Substitutions in a nanobody directed at a bacterial 2-C-methyl-D-erythritol 4-phosphate cytidylyltransferase

A tryptophan, lying beside a tyrosine on a helix of the target, marked the site studied here. The target was a bacterial 2-C-methyl-D-erythritol 4-phosphate cytidylyltransferase, and the binder was a 122-residue nanobody. All structures and binding outcomes were predicted by computation, and none was measured in an assay.

Target sequence: MGRSTKKQFLSIGSKPILAYTLDVFDSINRVDRIILVIPRGWKRYCQKEIIEKYRYRKEIEIISGGARRQDSVACGLALVSSDYEIVIIHDGVRPFVTRRMVIESIARARKFGACVVAVPVSDTVKMVNSRGVIERTLPRECLWRVQTPQTFRFSLIKKAYAKALKDKFYGTDDAQLVERMNKPVKVISGDYRNIKITTKEDLILAETLLSGVAER

Starting nanobody: QVQLVESGGGLVQAGGSLRLSCAASGRNFSFLLQGWFRQAPGKERDIVAAIFLPYGSTYYADSVKGRFTISRDNAKNTVYLQMNSLKPEDTAVYYCNANYVIEGDTDILDSWGQGTQVTVSS

Here is the predicted structure of the unmutated complex.
Amino acid sequence: MGRSTKKQFLSIGSKPILAYTLDVFDSINRVDRIILVIPRGWKRYCQKEIIEKYRYRKEIEIISGGARRQDSVACGLALVSSDYEIVIIHDGVRPFVTRRMVIESIARARKFGACVVAVPVSDTVKMVNSRGVIERTLPRECLWRVQTPQTFRFSLIKKAYAKALKDKFYGTDDAQLVERMNKPVKVISGDYRNIKITTKEDLILAETLLSGVAER
Amino acid sequence: QVQLVESGGGLVQAGGSLRLSCAASGRNFSFLLQGWFRQAPGKERDIVAAIFLPYGSTYYADSVKGRFTISRDNAKNTVYLQMNSLKPEDTAVYYCNANYVIEGDTDILDSWGQGTQVTVSS
């Protein structure tokens, strides 16, 4: 169920969520090409109402995705030529990603192979059983909430996706597919404002973040 | 979840008109977006028209501008697609789609109808 991908066409402020996300990546010199994977049936809308309307400078290719997030990313990865060294995977519904996060992610992935943007967990985290009873408290000082971008050397993430396909394995994020190959993934400090817009409350918060209550 | 049911499809001669309806069932929900999509044999599903809420702005594919009109009946939780001056190229299965929120729930949800066939004979 591609619930979050269609939300990127909803508006906050004066334009679609996706347009704010694209603004950031389009502004970064180190980003050479954008592959935009969107829900089936939205290609012409996206081309006309986002790409042409906001006149982005980077090469943007629009394709339809698959049934699950991992399938959609696989579709995008299939278009990446061997000429590219680094792949950045980012949620279209995270419009508050910063230039720093992207630029640092490229550098870390080049040096270490793989990295993800994340924030420390601030609340106590419990493991709860199927009966709703707390089993234990997890050591939150070691726990991080993962965001995007998630950034990889192309050769590494290509292998990780090939292995996941062979194993018929679906992870919760892209980093998990790399972890399965016993390859390290570095963490970069994210920002609690780098939210994934999935709820009506997230839409309200996003409007507040745009109005300048939180500095750009 | 909200269930969407399309109706009003059928066979029509070129130049004719049809009105598609998409009735939404469920209680205590609000739409953020409602749209019509179509898929012709051998082609990808593609957007035809959409209405974005709460302000009611609309989008139409170039191929249908001036011929098709999307509208809503809030009292009936129904979105319509009025299709005038139909052409054989409009032949497709038409699908209703919506993004919505259920009262008391935090998630933005998505539903599709089952589709209704429109066939335009030359």
């Amino acid at each position: 169920m591609g619930r979050s991908t269609k939300k990127q066409f909803l508006s906050i402020g004066s334009k679609p969520i996706l347009a704010y996300t694209l603004d950031v990546f389009d502004s970064i010199n180190r980003v050479d090409r954008i592959i935009l994977v969107i829900p089936r049936g939205w290609k012409r809308y996206c081309q006309k109402e986002i790409i042409e309307k906001y006149r982005y400078r980077k090469e943007i290719e629009i394709i339809s995705g698959g049934a699950r997030r991992q399938d959609s990313v696989a579709c995008g990865l299939a278009l990446v030529s061997s000429d590219y060294e680094i792949v950045i995977i980012h949620d279209g519904v995270r419009p508050f990603v910063t230039r720093r996060m992207v630029i640092e992610s490229i550098a870390r992935a080049r040096k270490f192979g793989a990295c993800v943007v994340a924030v420390p967990v601030s609340d106590t985290v419990k493991m709860v059983n199927s009966r709703g009873v707390i089993e234990r408290t997890l050591p939150r000082e070691c726990l991080w909430r993962v965001q995007t971008p998630q950034t990889f050397r192309f050769s590494l993430i290509k292998k990780a996706y090939a292995k996941a396909l062979k194993d018929k394995f679906y992870g919760t994020d892209d980093a998990q597919l790399v972890e399965r190959m016993n390859k390290p993934v570095k963490v970069i400090s994210g920002d609690y404002r780098n939210i994934k817009i999935t709820t009506k409350e997230d839409l309200i918060l996003a409007e507040t973040l745009l109005s300048g209550v939180a500095e750009r | 979840q909200v269930q969407l049911v399309e109706s009003g499809g059928g066979l029509v001669q070129a130049g004719g008109s049809l009105r598609l309806s998409c009735a939404a069932s469920g209680r205590n929900f609000s739409f953020l977006l409602q749209g019509w999509f179509r898929q012709a044999p051998g082609k990808e599903r593609d957007i035809v028209a959409a209405i974005f809420l709460p302000y009611g702005s609309t989008y139409y594919a170039d191929s249908v501008k001036g011929r098709f009109t999307i509208s809503r009946d809030n009292a009936k939780n129904t979105v319509y697609l009025q299709m005038n001056s139909l052409k054989p190229e409009d032949t497709a299965v038409y699908y209703c789609n919506a993004n919505y929120v259920i009262e008391g729930d935090t998630d933005i949800l998505d539903s599709w109808g089952q589709g209704t066939q429109v066939t335009v004979s030359s």

Residues were numbered sequentially along each chain, without an antibody numbering scheme. In the starting model, the binder's Leu33, Phe37, Ile47, Phe52 and Tyr59 gathered around the target's Trp42 and Tyr45, while its Asp46 and Asp62 formed salt bridges with the target's Arg44 and Lys48. CDR3 reached the target's N-terminal region and its segment from Thr198 to Leu203. At each step, a script introduced substitutions into the best design so far, termed the reference, and the variant was compared with it.

In step 1, the verdict on V101A was essentially unchanged predicted binding. The smaller CDR3 side chain still touched the target's Lys200, although the binder's Thr106 lost its backbone hydrogen bond to that lysine. Valine's extra methyl groups apparently contributed little, and the starting design remained the reference.

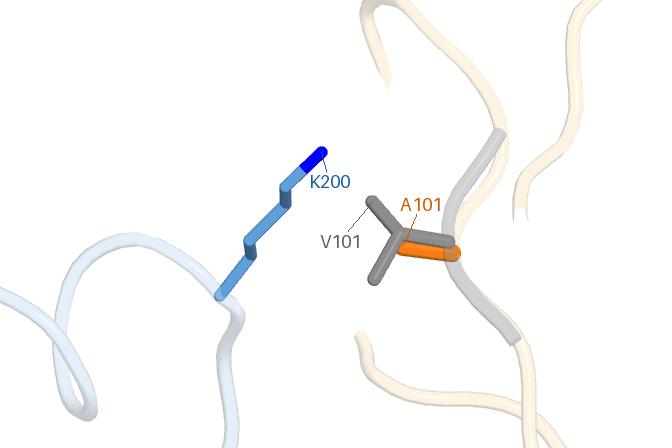
V101A beside the target's Lys200, with the old side chain in gray, the new one in orange and target residues in blue. Here and below, any dashes link polar atoms that lie close in one sampled model; the text goes by what most predictions agree on, which may be fewer bonds.

Step 2 assessed Y59H, and the variant was predicted to bind far less strongly than the reference. Tyr59 of CDR2 had rested against the target's Tyr45 and Glu49, whereas the histidine variant could not be placed reliably. A smaller, more polar ring may have covered this helix poorly. Tyr59 was retained.

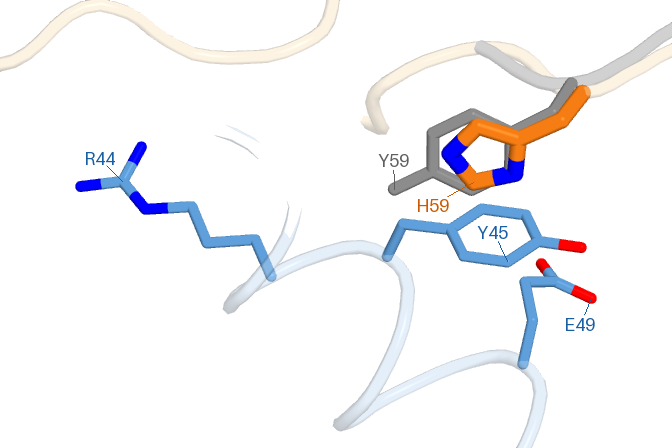
Y59H with the target's Arg44, Tyr45 and Glu49.

With Y59T in step 3, predicted recognition of the target was far poorer than in the reference. No dependable binding orientation emerged. Threonine kept a hydroxyl but presumably lacked the reach and flat surface that tyrosine had offered the target's Tyr45, and it was discarded.

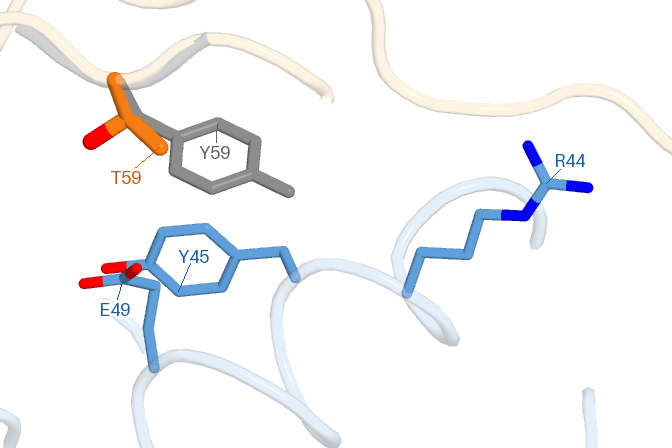
Y59T laid onto the earlier design's pose, with the target's Arg44, Tyr45 and Glu49.

The T106S substitution of step 4 boosted predicted affinity. Like threonine, serine at this CDR3 position contacted the target's Thr199 and made a backbone hydrogen bond with Lys200, but a simple contact with Glu201 became a hydrogen bond. Removing the methyl group plausibly freed the hydroxyl to face the carboxylate. This variant became the reference.

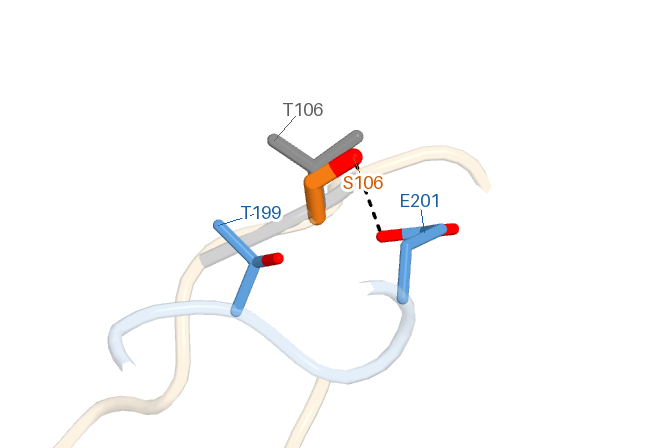
T106S with the target's Thr199 and Glu201.

The verdict on L109Q in step 5 was little change in modelled binding. Leu109 of CDR3 had only grazed the target's Arg3, and glutamine found no lasting partner. Little appeared to depend on so marginal a contact, and leucine was kept.

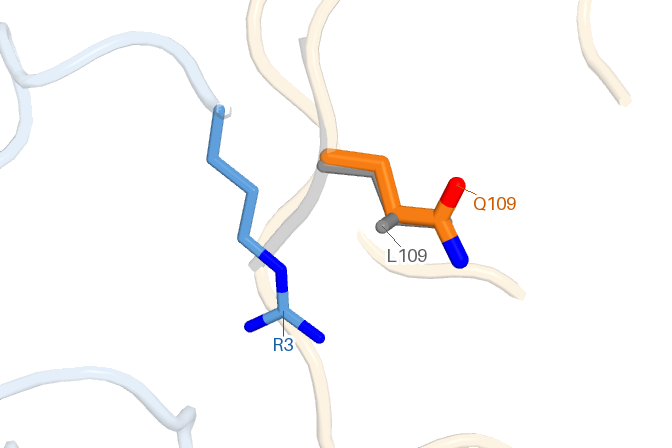
L109Q near the target's Arg3.

When Y59M+I108Q was assessed in step 6, it was predicted to bind less strongly than the reference. Met59 lay against the target's Trp42 and Tyr45 in a shifted pose. Ile108 of CDR3 had nestled among the target's Lys7, Thr198, Thr199, Lys200 and Leu203, whereas glutamine moved to Arg3 and the Ser4 backbone. The binder's Leu32 and Leu33 also left the target's Leu10. Loss of nonpolar packing was a likely cause, but the substitutions could not be separated, and neither was kept.

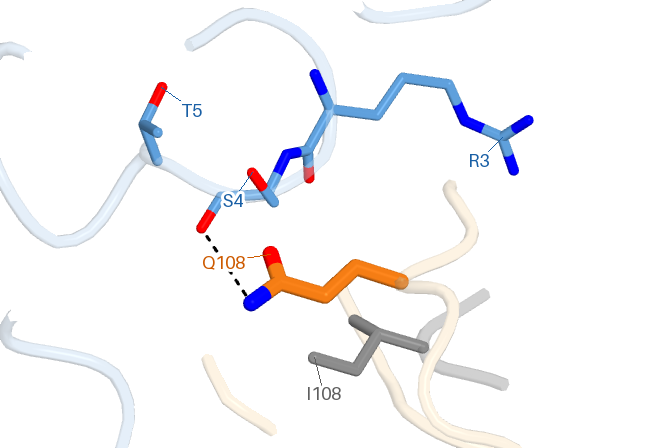
I108Q with the target's Arg3, Ser4 and Thr5, the old binder being laid onto the new pose.

In the F52V+N99D variant of step 7, predicted recognition improved over the reference. Asn99 of CDR3 had merely contacted the target's Lys6, while aspartate formed a salt bridge with it, hydrogen-bonded to Ser4 and touched Leu10. In CDR2, valine only brushed the target's Tyr45, on which Phe52 had leaned. The new charge pair offered the readier explanation, though it was not tested alone. Both substitutions were carried forward.

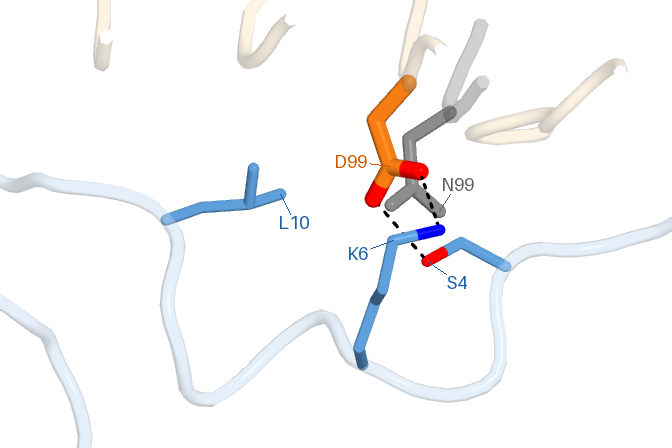
N99D with the target's Ser4, Lys6 and Leu10.

The D99L+S106G pair of step 8 severely compromised predicted affinity. Leu99 still touched the target's Lys6 and Leu10 but could form neither the salt bridge nor the hydrogen bond to Ser4. Gly106 kept the backbone bond with the target's Lys200 but gave up Thr199 and Glu201. Either loss of polar pairing could have been responsible, and the reference stood.

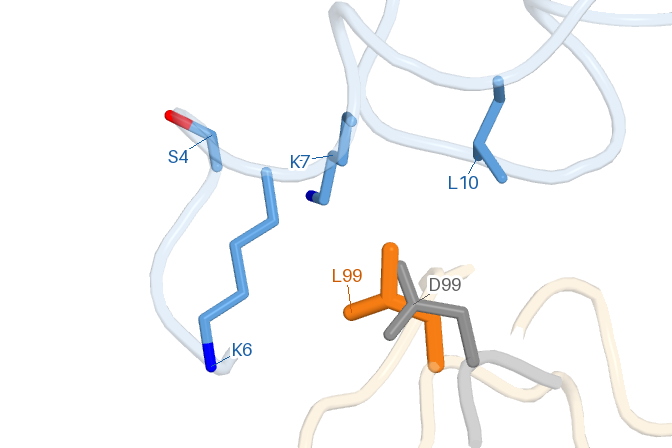
D99L with the target's Ser4, Lys6, Lys7 and Leu10.

For P54R in step 9, the computed verdict was binding much like that of the reference. Pro54 of CDR2 had no persistent contact, and arginine reached the target's Glu207 to form a salt bridge. The gain may have been offset by the cost of ordering a long side chain, or by the binder's Leu33 leaving the target's Leu10. Proline was retained.

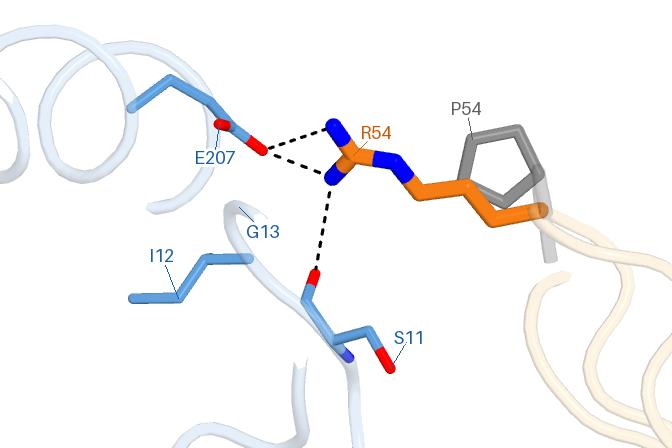
P54R with the target's Ser11, Ile12, Gly13 and Glu207.

Step 10 assessed V52F+Y55E in CDR2, and the variant was predicted to bind more strongly than the reference. The restored phenylalanine settled against the target's Trp42 and Tyr45, and the binder's Ile47 regained a backbone hydrogen bond with the target's Gly41. Tyr55 had contacted the target's Ser14, whereas glutamate only skimmed Ser11. Renewed aromatic packing was a plausible reason, although a contribution from Glu55 could not be excluded. This variant became the reference.

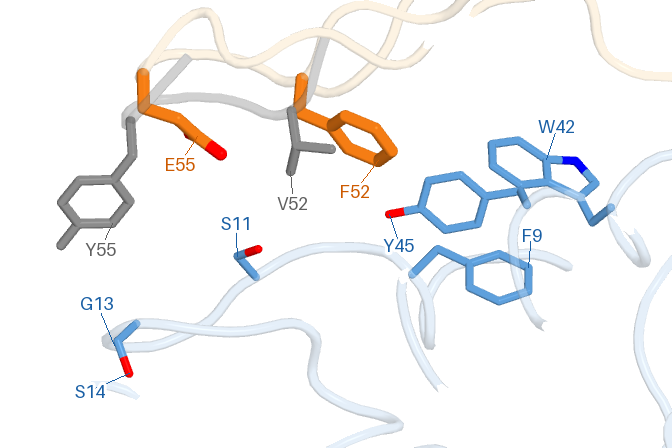
V52F+Y55E with the target's Phe9, Ser11, Gly13, Ser14, Trp42 and Tyr45.

With F52Y+L109I in step 11, modelled recognition was far poorer than in the reference. Tyr52 hydrogen-bonded to the target's Tyr45 but lost Trp42, and Ile109 lacked leucine's contact with the target's Arg3. The binder's Asp99 and Ile108 also lost their hydrogen bonds to the target's Ser4. An added hydroxyl may have fitted the aromatic patch badly, or the branched isoleucine may have disturbed CDR3. Both were rejected.

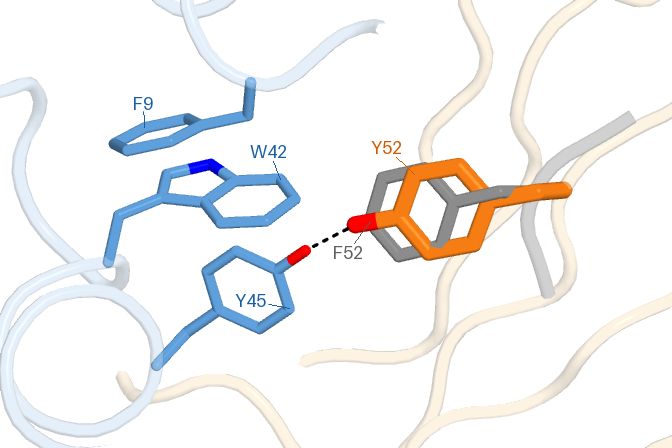
F52Y with the target's Phe9, Trp42 and Tyr45.

The Y59D substitution of step 12 sharply reduced predicted affinity. As with histidine and threonine, the complex could not be modelled with confidence. Aspartate removed the surface that had covered the target's Tyr45 and would probably have brought a negative charge near Glu49. Tyr59 again stayed.

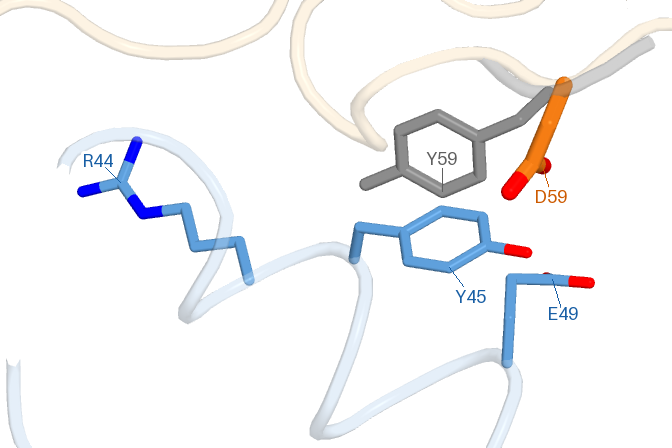
Y59D laid onto the earlier design's pose, with the target's Arg44, Tyr45 and Glu49.

The verdict on L32D+S106N in step 13 was greatly reduced predicted binding. Leu32 of CDR1 had rested on the target's Leu10, a contact that aspartate abandoned. Asn106 kept the bonds to the target's Lys200 and Glu201 and added one to Thr199. The contacts therefore pointed toward a charge replacing a nonpolar residue at position 32, without isolating it as the cause. The reference was unchanged.

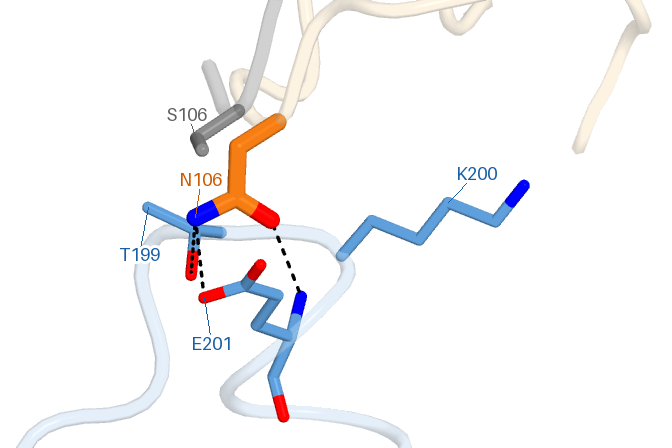
S106N with the target's Thr199, Lys200 and Glu201.

Assessed in step 14, I108Y+L109F was predicted to bind less strongly than the reference. Tyr108 retained most of isoleucine's neighbors, exchanging the target's Thr198 for Leu10 and adding a hydrogen bond to the Thr199 backbone. Phe109 made only glancing contact with the target's Gly2, Arg3 and Ser4. The binder's Ser106 lost its bond to the target's Glu201, suggesting that the adjacent rings had displaced the loop. Neither was adopted.

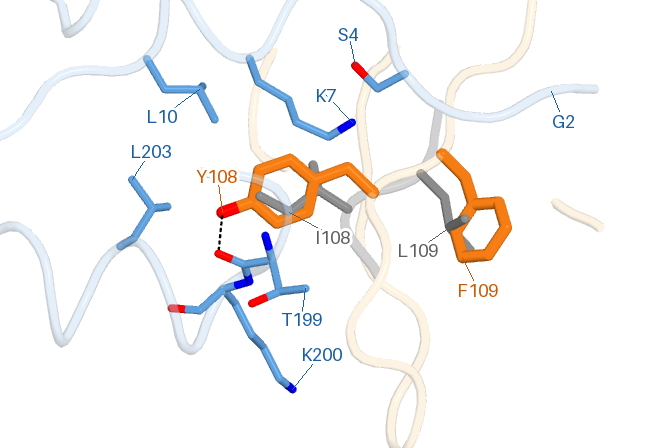
I108Y+L109F with the target's Gly2, Ser4, Lys7, Leu10, Thr199, Lys200 and Leu203.

In the S106L+L109M variant of step 15, predicted recognition was poorer than in the reference. Leu106 lost serine's hydrogen bonds with the target's Lys200 and Glu201 and made only faint contact there, while Met109 kept the target's Arg3 and added Gly2. A bulky nonpolar residue at the polar site of position 106 seemed the likelier cause, and the pair was set aside.

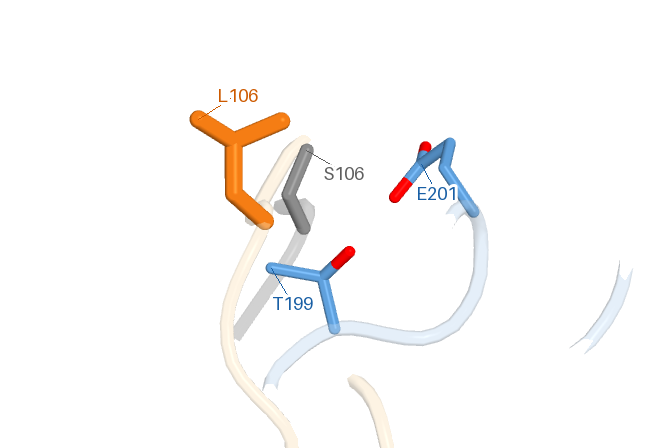
S106L with the target's Thr199 and Glu201.

The L33D+D110S pair of step 16 greatly weakened predicted affinity. In CDR1, Asp33 formed a salt bridge with the target's Lys6 but gave up leucine's contact with Trp42, which the binder's Phe52 also lost. In CDR3, Ser110 stayed on the target's Gly2 and Ser4 but forfeited its predecessor's salt bridge with Lys6. Moving the charge thus appeared to replace one ion pair with another while uncovering the tryptophan. The reference stood.

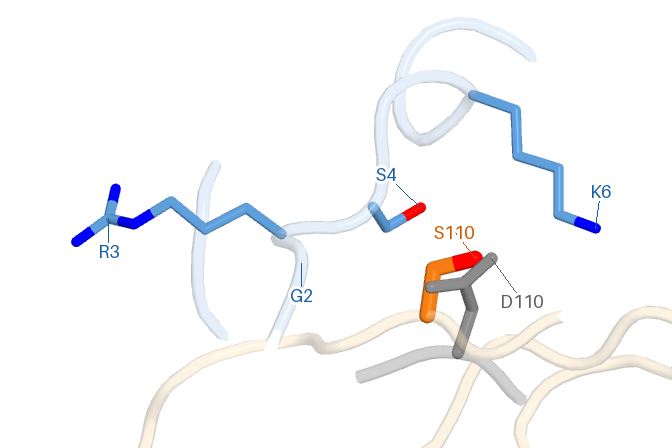
D110S with the target's Gly2, Arg3, Ser4 and Lys6.

The verdict on L32Y+D107Y in step 17 was improved predicted binding. Tyr32 preserved leucine's contact with the target's Leu10 and extended to Leu203. In CDR3, Tyr107 traded aspartate's salt bridge with the target's Arg3 for a hydrogen bond and also lay against Thr198 and Thr199. The binder's Ile108 regained a backbone bond with the target's Thr198. Each ring spanned two parts of the site, so either or both may have helped, and both entered the reference.

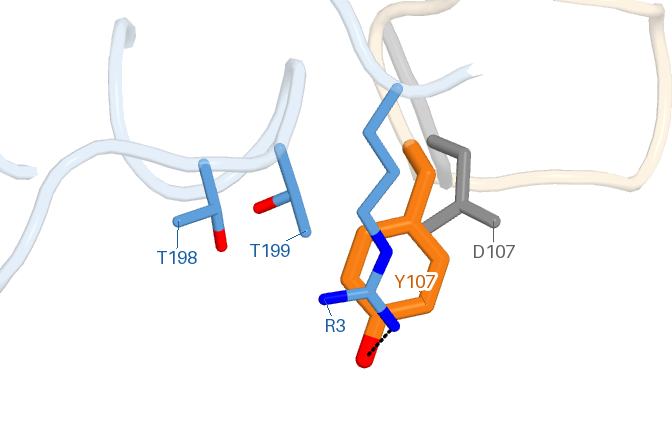
D107Y with the target's Arg3, Thr198 and Thr199.

Step 18 assessed L53V+D105E, and the variant was predicted to bind about as strongly as the reference. Neither residue at CDR2 position 53 engaged the target consistently. Position 105 in CDR3 bonded to the target's Lys200 through its backbone, which both acidic residues could supply. The substitutions were not kept.

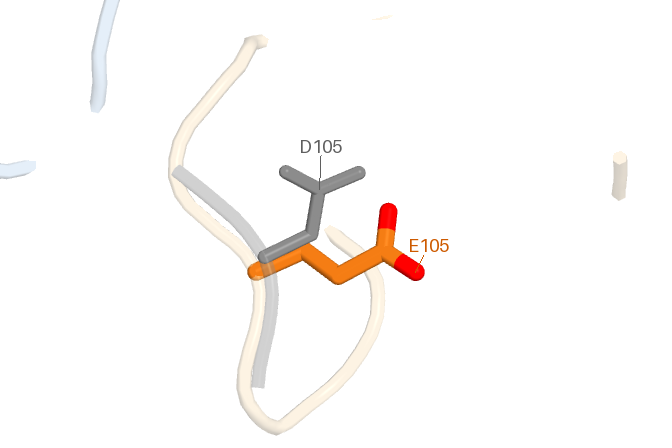
D105E, with no target residue close enough to be drawn.

The best design overall was that of step 17, which carried L32Y+Y55E+N99D+T106S+D107Y, with Phe52 restored. It was predicted to bind far better than the starting design, and its interface was modelled with confidence.

Final nanobody: QVQLVESGGGLVQAGGSLRLSCAASGRNFSFYLQGWFRQAPGKERDIVAAIFLPEGSTYYADSVKGRFTISRDNAKNTVYLQMNSLKPEDTAVYYCNADYVIEGDSYILDSWGQGTQVTVSS

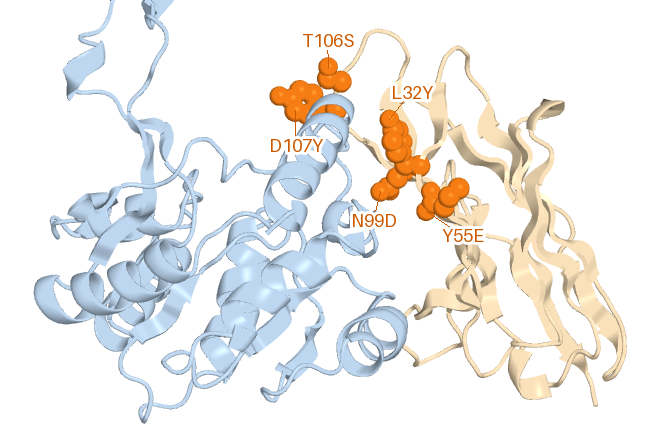
The final complex, with the target in pale blue, the binder in pale orange and side chains that differ from the start as orange spheres.

Taken together, the predictions favored nonpolar cover for the target's Trp42 and Tyr45, supplied by the binder's Leu33, Phe37, Ile47, Phe52 and Tyr59, with Asp46 and Asp62 pairing with the target's Arg44 and Lys48 alongside. They favored acidic residues at binder positions 99 and 110 facing the target's Lys6, and a small hydroxyl side chain at 106 facing its Glu201. Isoleucine at 108 and tyrosines at 32 and 107 linked the target's N-terminal region to its segment from Thr198 to Leu203. Only the preferences at 59 and 106 rested on single substitutions.

The predictions most clearly disfavored smaller polar or charged replacements for Tyr59. Within paired changes, they also disfavored aspartate at 32 or 33, tyrosine at 52, loss of the charge at 99 or 110, and replacement of Ser106 or Ile108. Binder positions 53, 54, 101 and 105 tolerated the substitutions tried, as did 109 when changed alone, and an added salt bridge or hydrogen bond was not in itself enough to improve predicted binding.